Designing a minibinder against a dirigent protein

The target is a dirigent protein from Magnoliopsida.

Target sequence: MIADDHLTETPDPTSKLLGKAQGLYSSISQSDITFLMALNFVFTEGKYNGSTISIFGKNSVLSKVREIPVVGGTGMFRFARGYALAKTYVSNATTLNAIVEYDVHVLHY

Starting minibinder: SRLRLYQREENAAALVVKTADGLSLLLALDVPDPDDPDGGYKGVQRRVPYSPSMTDADIRAILRREYREAEEEERRRAQ

Here is the predicted structure of the unmutated complex.
Amino acid sequence: MIADDHLTETPDPTSKLLGKAQGLYSSISQSDITFLMALNFVFTEGKYNGSTISIFGKNSVLSKVREIPVVGGTGMFRFARGYALAKTYVSNATTLNAIVEYDVHVLHY
Amino acid sequence: SRLRLYQREENAAALVVKTADGLSLLLALDVPDPDDPDGGYKGVQRRVPYSPSMTDADIRAILRREYREAEEEERRRAQ
């Protein structure tokens, strides 16, 4: 599965665009949902414009809060390490849209 | 640094998997959690039969049905 989603500053529909969340995820088990996820937060606006943060690892999608490592970044985030805590902020069963909140704790050069 | 970021997802996750029983759709559904005092969401796994003849519209209809059923099941469980 490919993700190419808008990345915003707040969950509000009128929120400031920060960039894109772009990547892929796949099931690595035929019996259980556990994803391997590679996702880039690509900044196209604001003070981080031109930079990226890369997260990669296991995504335990059935957990309320999912921890995914920060494995690197570009631009302002060179040598980045840290972690991102993901949770579903809202899900709409009719539109099939959702908003995922990432609380990103990053150490960088 | 600490950033709070919001990914605006357009689709629920649905993956085609091959098992001993044939092809299936493996669904990861985020439903309201009746046990969460903050009104948060939880993940529910569903598996339904898949046919290669299914269109995108067929898969979306299955997703809406499975969401509805999962939400109802969670409400009944929590009572």

All structures and outcomes here are computed, not measured, with each variant judged by how a prediction model rates its interface.

1. The first variant changes the binder by Q7R, E9Q and L15Q, and the modelled interface improves. In the binder's first strand, R7 keeps the glutamine's hydrogen bonds to target V100 and Y102, turns the one to target D5 into a salt bridge, and reaches target L39. Binder Q9 stays paired with the backbone of target A98. In the second strand, Q15 gives up contact with target M1 and F35 for hydrogen bonds to target S27 and S29. The new charge pair is a plausible contributor, though no change is tested alone. All three carry forward as the current lead.

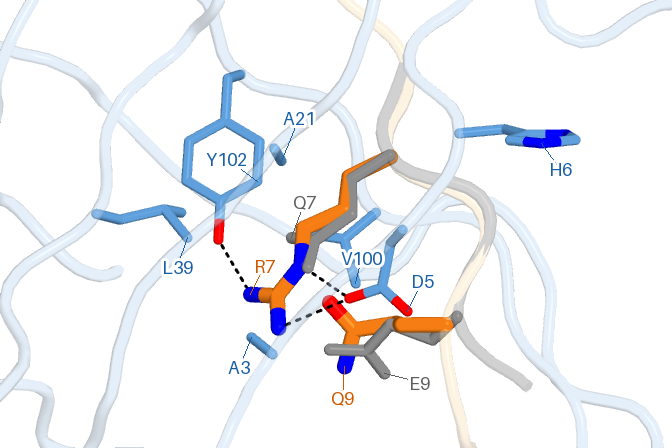
Q7R and E9Q near target D5, L39, V100 and Y102, with old side chains in gray, new ones in orange and target residues in blue. The close-ups each come from a single predicted structure, whose polar contacts are dashed; a bond that most other predictions lack is treated as absent in the text.

2. With L27V and D30R, both in the binder's third strand, computed binding goes down. Position 27 only grazes target I33 either way. Binder D30 hydrogen-bonds to target T88, whereas the arginine bonds to the backbone of target V61 and S63 and comes close to target R66. Repulsion between the two arginines may outweigh those new bonds.

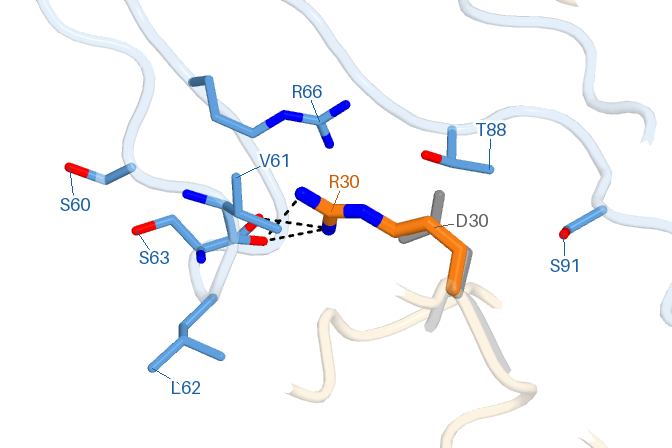
D30R with target V61, S63, R66 and T88.

3. Combining D36S and Y67H gives a poorer predicted binder. In a binder loop, serine reduces the salt bridge with target K64 to a hydrogen bond. On the binder's helix, histidine still meets target A93 but loses the tyrosine's contact with target L96. Either the missing charge or the smaller ring could be responsible.

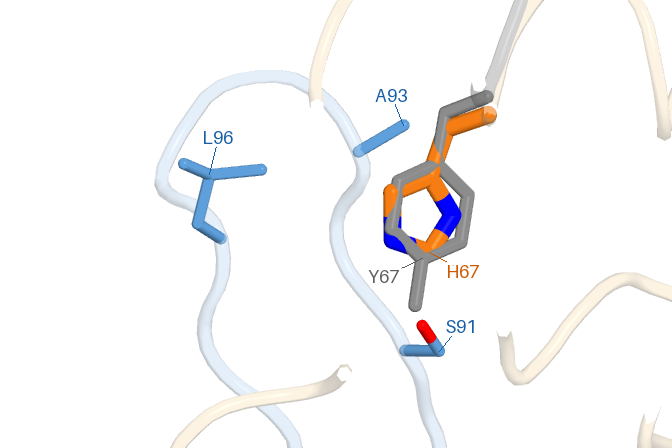
Y67H with target S91, A93 and L96.

4. The variant carrying L27R and Y41L ranks lower than the current lead. Binder R27 stays at the fringe of the interface. Y41, in the binder's fourth strand, lies along target T88, Y89, V90 and S91 and hydrogen-bonds to the S91 backbone. Leucine retains only target T88 and V90, which suggests that this stretch favors a broad ring with a polar tip.

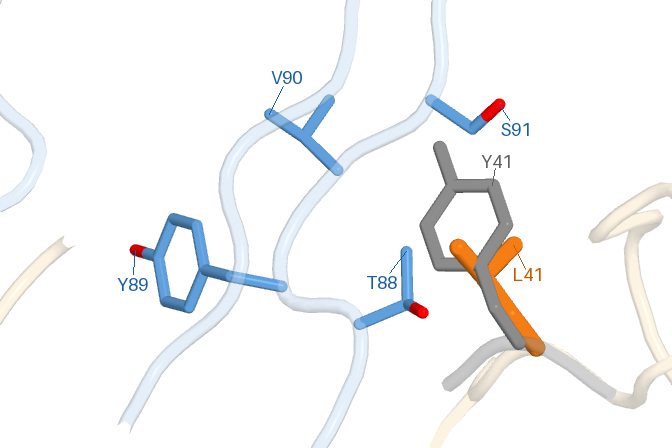
Y41L with target T88, Y89, V90 and S91.

5. When R8Q and N11D are made together, the modelled interface deteriorates. Binder Q8 keeps its hydrogen bonds to target H6, T8 and P11 but loses the arginine's bonds to the backbone of target T10 and D12. In the following binder loop, N11 bonds to target S91, N92 and L96, while D11 merely brushes L96. Both sites lose contacts, so the cost cannot be assigned to either.

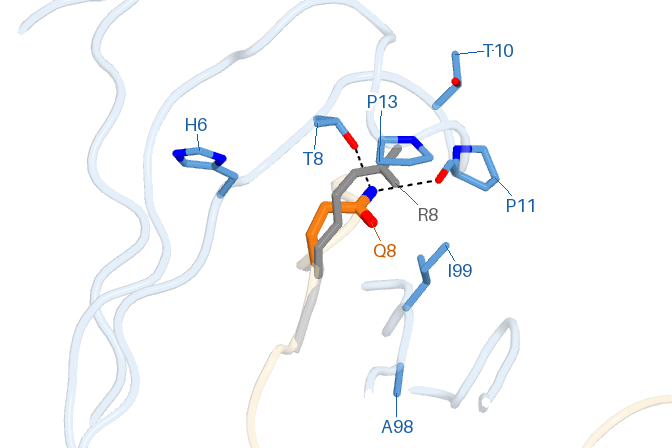
R8Q with target H6, T8, T10, P11 and I99.

6. The next variant pairs D33W with Y41R and is predicted to bind far worse. The model cannot place it reliably on the target, so there are no new contacts to read. The changes remove an aspartate that forms a salt bridge with target K64 and the ring that covers target T88 to S91, and losing both may leave this side of the binder poorly anchored.

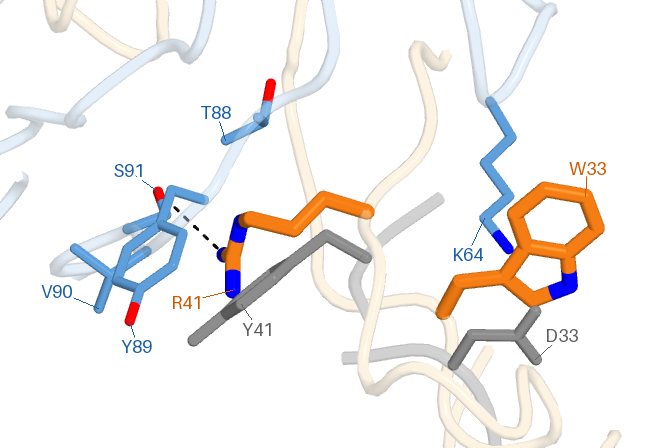
Y41R and D33W with target K64 and T88 to S91.

7. E10L and Q15T together lower computed binding. The leucine, in a binder loop, touches target L96, which the glutamate only skirts, but binder Y67 loses its own contact with that residue. Binder T15 still rests against target S27, without the glutamine's hydrogen bonds to target S27 and S29. With gains and losses spread over several sites, the cause is uncertain.

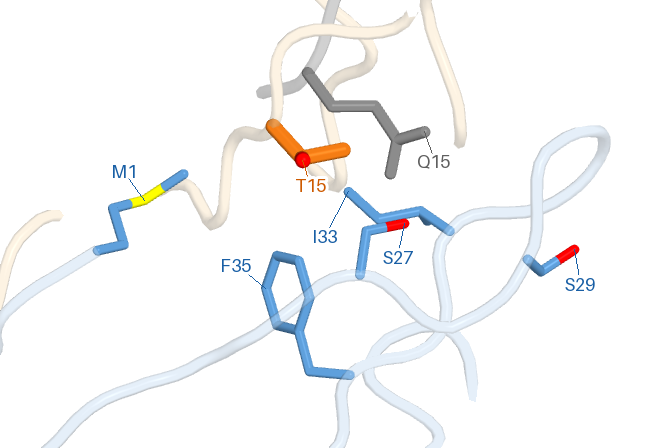
Q15T with target S27, S29 and F35.

8. A variant with R8N and D33W is predicted to bind worse. Binder N8 stays paired with target H6 but no longer bonds to target T8 or the T10 to D12 backbone. Binder W33 leans against target K64 without a charge to offer it, and binder D38 takes up a salt bridge there. Since this tryptophan is compatible with a modelled complex, Y41R probably contributes to the much larger drop in variant 6.

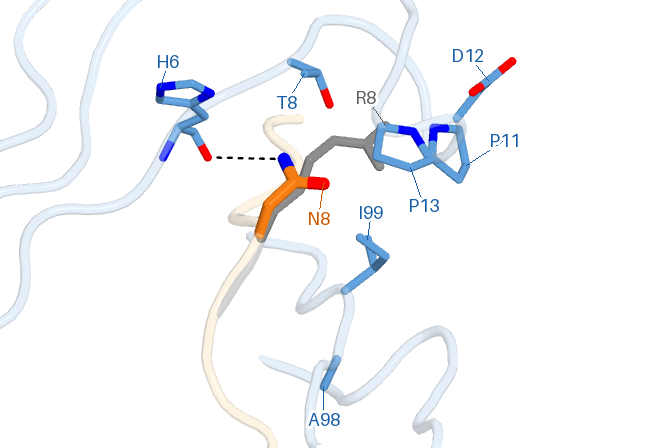
R8N with target H6, T8, P13 and I99.

9. Introducing R8P and V31I makes the design rank lower. Proline has no backbone NH to donate, and binder position 8 loses its pairing with target H6, touching only target D5. Binder position 31 has no lasting contact with either side chain. Disruption of the strand pairing is the likelier explanation.

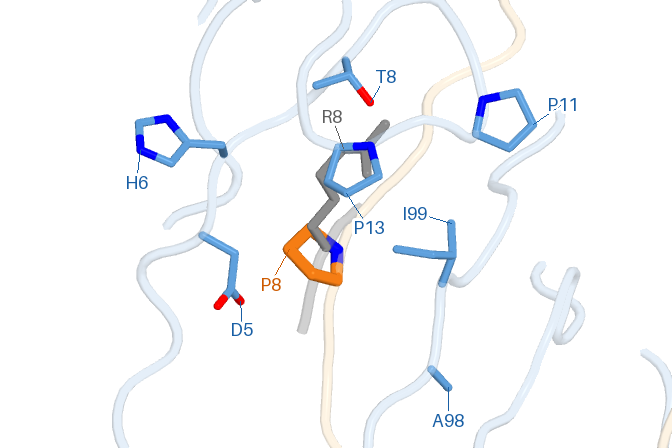
R8P with target D5, H6, T8 and I99.

10. With Y6R and Y41H, computed binding falls sharply. Binder R6 keeps the backbone pairing with target T8 and forms a salt bridge with target E101, but fits less broadly than the tyrosine against target E9 and Y89. Binder H41 also loses target Y89, and neighboring contacts suffer, including the salt bridge from binder R4 to target D103. The new charge pair evidently does not make up for replacing both tyrosines.

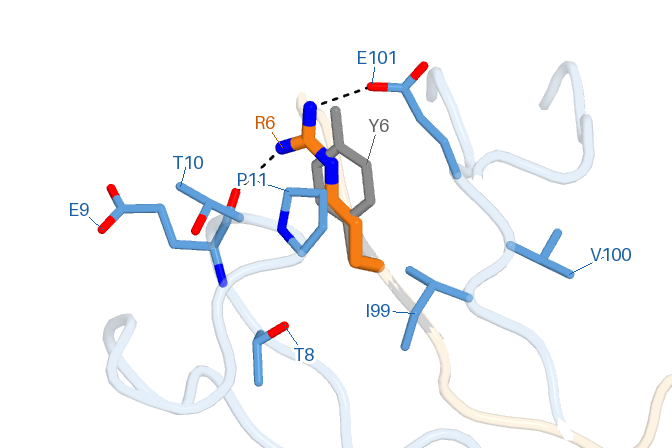
Y6R with target T8, E9, P11, I99 and E101.

11. The variant with R8E and G43A is a better predicted binder. Binder E8 keeps the backbone pairing with target H6 and the contact with target I99, while shedding the arginine's hydrogen bonds to target T8 and T10 to D12. Those bonds therefore look dispensable. In the binder's fourth strand, A43 sets a methyl group against target L62, which glycine hardly reaches. That nonpolar contact may help, and alanine generally suits a strand better than glycine, but the two changes are not separated. Both join the current lead.

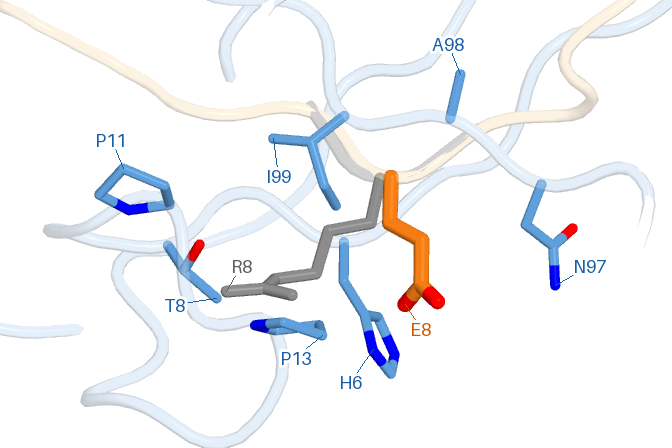
R8E with target H6, T8, P11 and I99.

12. After A12G, V16Y and D30N, the modelled interface deteriorates. Binder positions 12 and 16 have no persistent target contact before or after, and binder N30 reproduces the aspartate's hydrogen bonds to target T88 and S91. Nearby, binder N11 loses its bond to target N92. A more flexible glycine loop could be involved, but the contacts explain little.

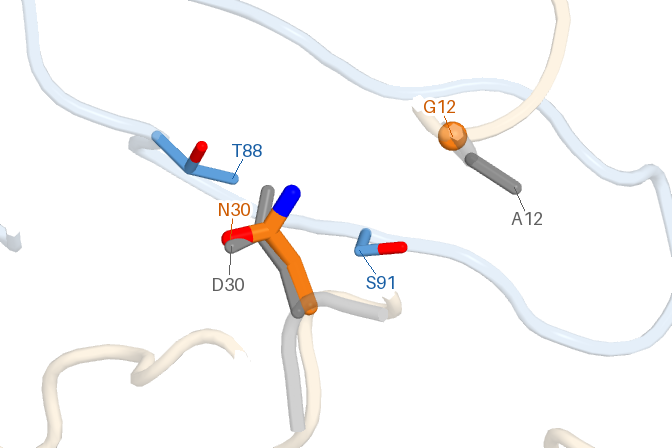
D30N and A12G with target T88 and S91.

13. Pairing A20P with D30N leaves computed binding about level, and neither change is kept. Binder position 20, in a loop, makes no consistent contact in either form, and binder N30 again bonds to target T88 and S91. The negative charge at position 30 thus seems optional, which points toward A12G or V16Y as the trouble in variant 12.

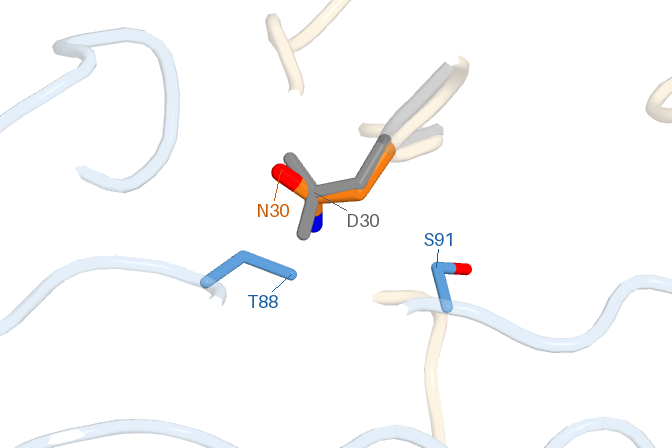
D30N with target T88 and S91.

14. Y6F and D36E yield a variant that ranks about the same, so the current lead stands. Binder F6 lacks the hydroxyl that bonds to target E101, yet its ring lies against the same target residues, E9 to P11, I99 and E101. Binder E36 preserves the salt bridge with target K64. The ring at position 6 and the charge at position 36 appear to matter more than the exact residues supplying them.

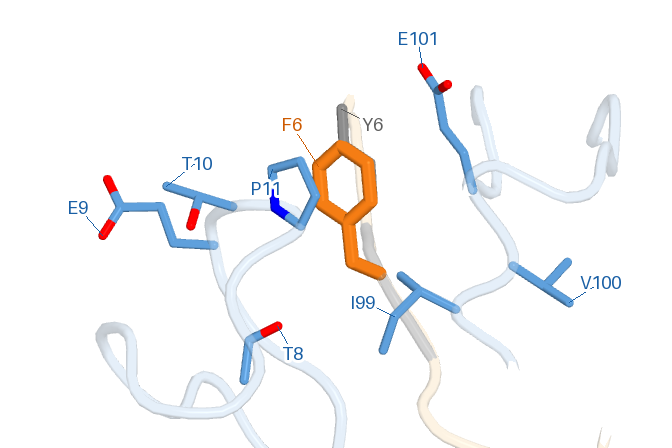
Y6F with target E9, T10, P11, I99 and E101.

15. With N11D and T19S, computed binding goes up. Binder D11 gives up the asparagine's bonds to target S91, N92 and L96 and makes a backbone hydrogen bond to target N97. The loop engages differently, with binder A12 and A13 now both pairing with the backbone of target L96. Binder S19 makes no lasting contact, and binder Q15 loses its bonds to target S27 and S29. The new backbone pairing may account for the gain, although N11D is also in the lower-ranked variant 5, so its effect may depend on its neighbors. Both changes enter the current lead.

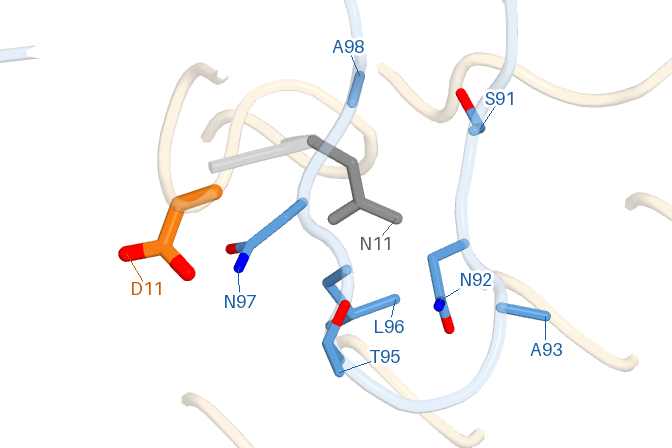
N11D with target S91, N92, L96 and N97.

16. Making Y6T, L26P and Y41H at once gives a far poorer predicted binder, for which the model finds no dependable placement. The changes remove the binder's tyrosine rings against target P11 and I99 and against target T88 to S91. They also put proline in the binder's third strand, where leucine meets target I33. Lost contact area and a distorted strand could both contribute.

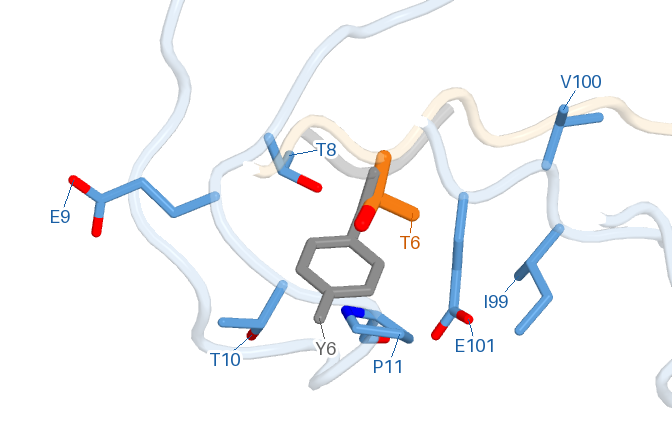
Y6T with target T10, P11, I99 and E101.

17. The combination of E8G and A12V ranks far lower. Binder G8 still pairs with target H6 but has no side chain to meet target I99. Binder V12 keeps the alanine's contacts with target L96 and A98. So small a contact loss hardly explains the drop; glycine may loosen the strand, or the branched valine may strain the loop.

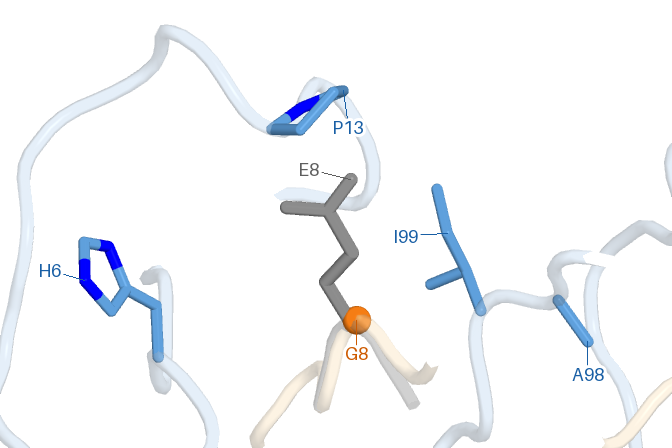
E8G with target H6, P13, A98 and I99.

18. Under A13G, V17G and R60N, the modelled interface deteriorates badly. Binder G13 keeps its backbone bond to target L96 but no longer nestles against that residue, and neither does binder A14. In the second strand, G17 loses nearly all of the valine's contact with target I33 and F35. On the helix, N60 forfeits only marginal contacts. Stripped nonpolar surface and the added flexibility of two glycines are the likely causes.

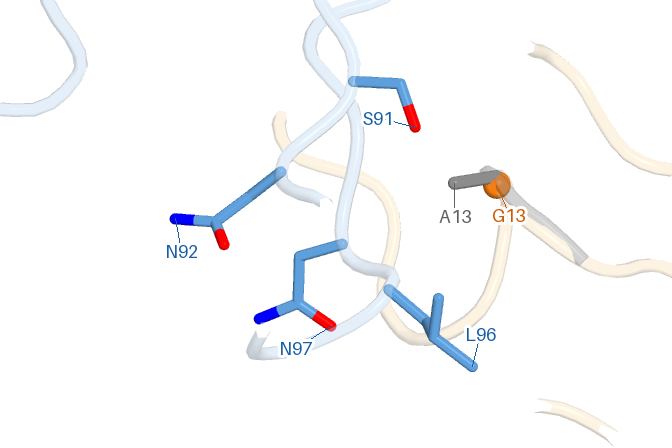
A13G with target S91, N92, L96 and N97.

19. L3F and A28V leave predicted binding essentially unchanged and are not adopted. Binder F3 keeps target F43 and Y48 and extends to target I53, F77 and V104. Binder V28 adds target V61 and L62 to its contact with target I33, while binder Q45 loses L62. Both sites seem to have room for larger nonpolar groups, but filling them together brings no clear benefit.

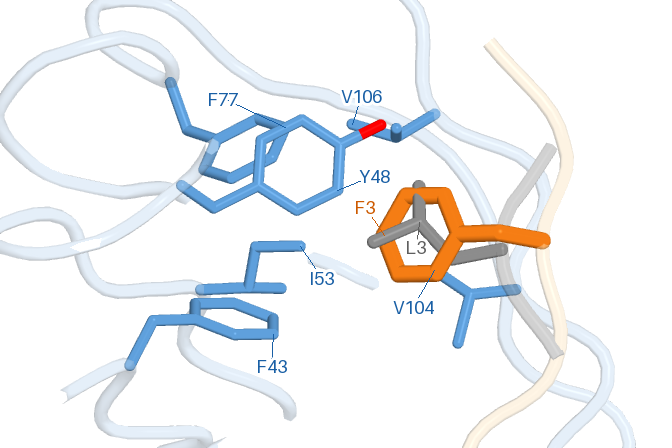
L3F with target F43, Y48, I53, F77 and V104.

The best design is variant 15, which carries Q7R, R8E, E9Q, N11D, L15Q, T19S and G43A. It is predicted to bind far better than the starting design, and the model is confident in its interface.

Final minibinder: SRLRLYREQEDAAAQVVKSADGLSLLLALDVPDPDDPDGGYKAVQRRVPYSPSMTDADIRAILRREYREAEEEERRRAQ

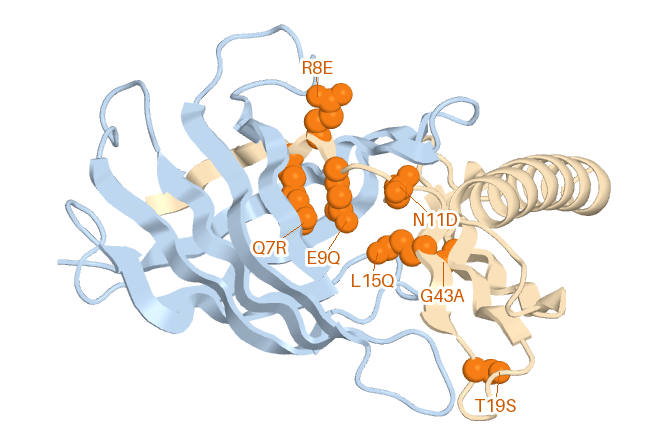
The whole final complex, with the target in pale blue, the binder in pale orange and side chains that differ from the start as orange spheres.

The predictions favor a binder whose first strand pairs with the target's backbone on both sides, at target H6 and T8 and from target A98 to V106, followed by a loop that bonds to target L96 and N97. Along that strand, they favor nonpolar residues at binder positions 3 and 5 against target F41, F43 and Y48, and an aromatic ring at position 6 against target P11 and I99. Arginines at binder positions 2, 4 and 7 meet the acidic target residues D103, E101 and D5. Glutamate at binder position 8 and aspartate at 11 belong to the best combination, though neither is tested alone.

Beyond that strand, the predictions favor tyrosine at binder position 41 across target T88 to S91, since every variant replacing it ranks lower. They also favor aspartate or asparagine at binder position 30 for target T88, and acidic residues at 33 and 36 for target K64. Nonpolar contact comes from binder A13 and Y67 at target L96, binder V17 at target I33 and F35, and binder A43 at target L62. The changes to avoid, each inferred from variants with several changes, are proline or glycine in the binder's strands, glycine in its loop at positions 12 and 13, a positive charge beside target R66, and the loss of the aromatic ring at binder position 6 or the tyrosine at 41.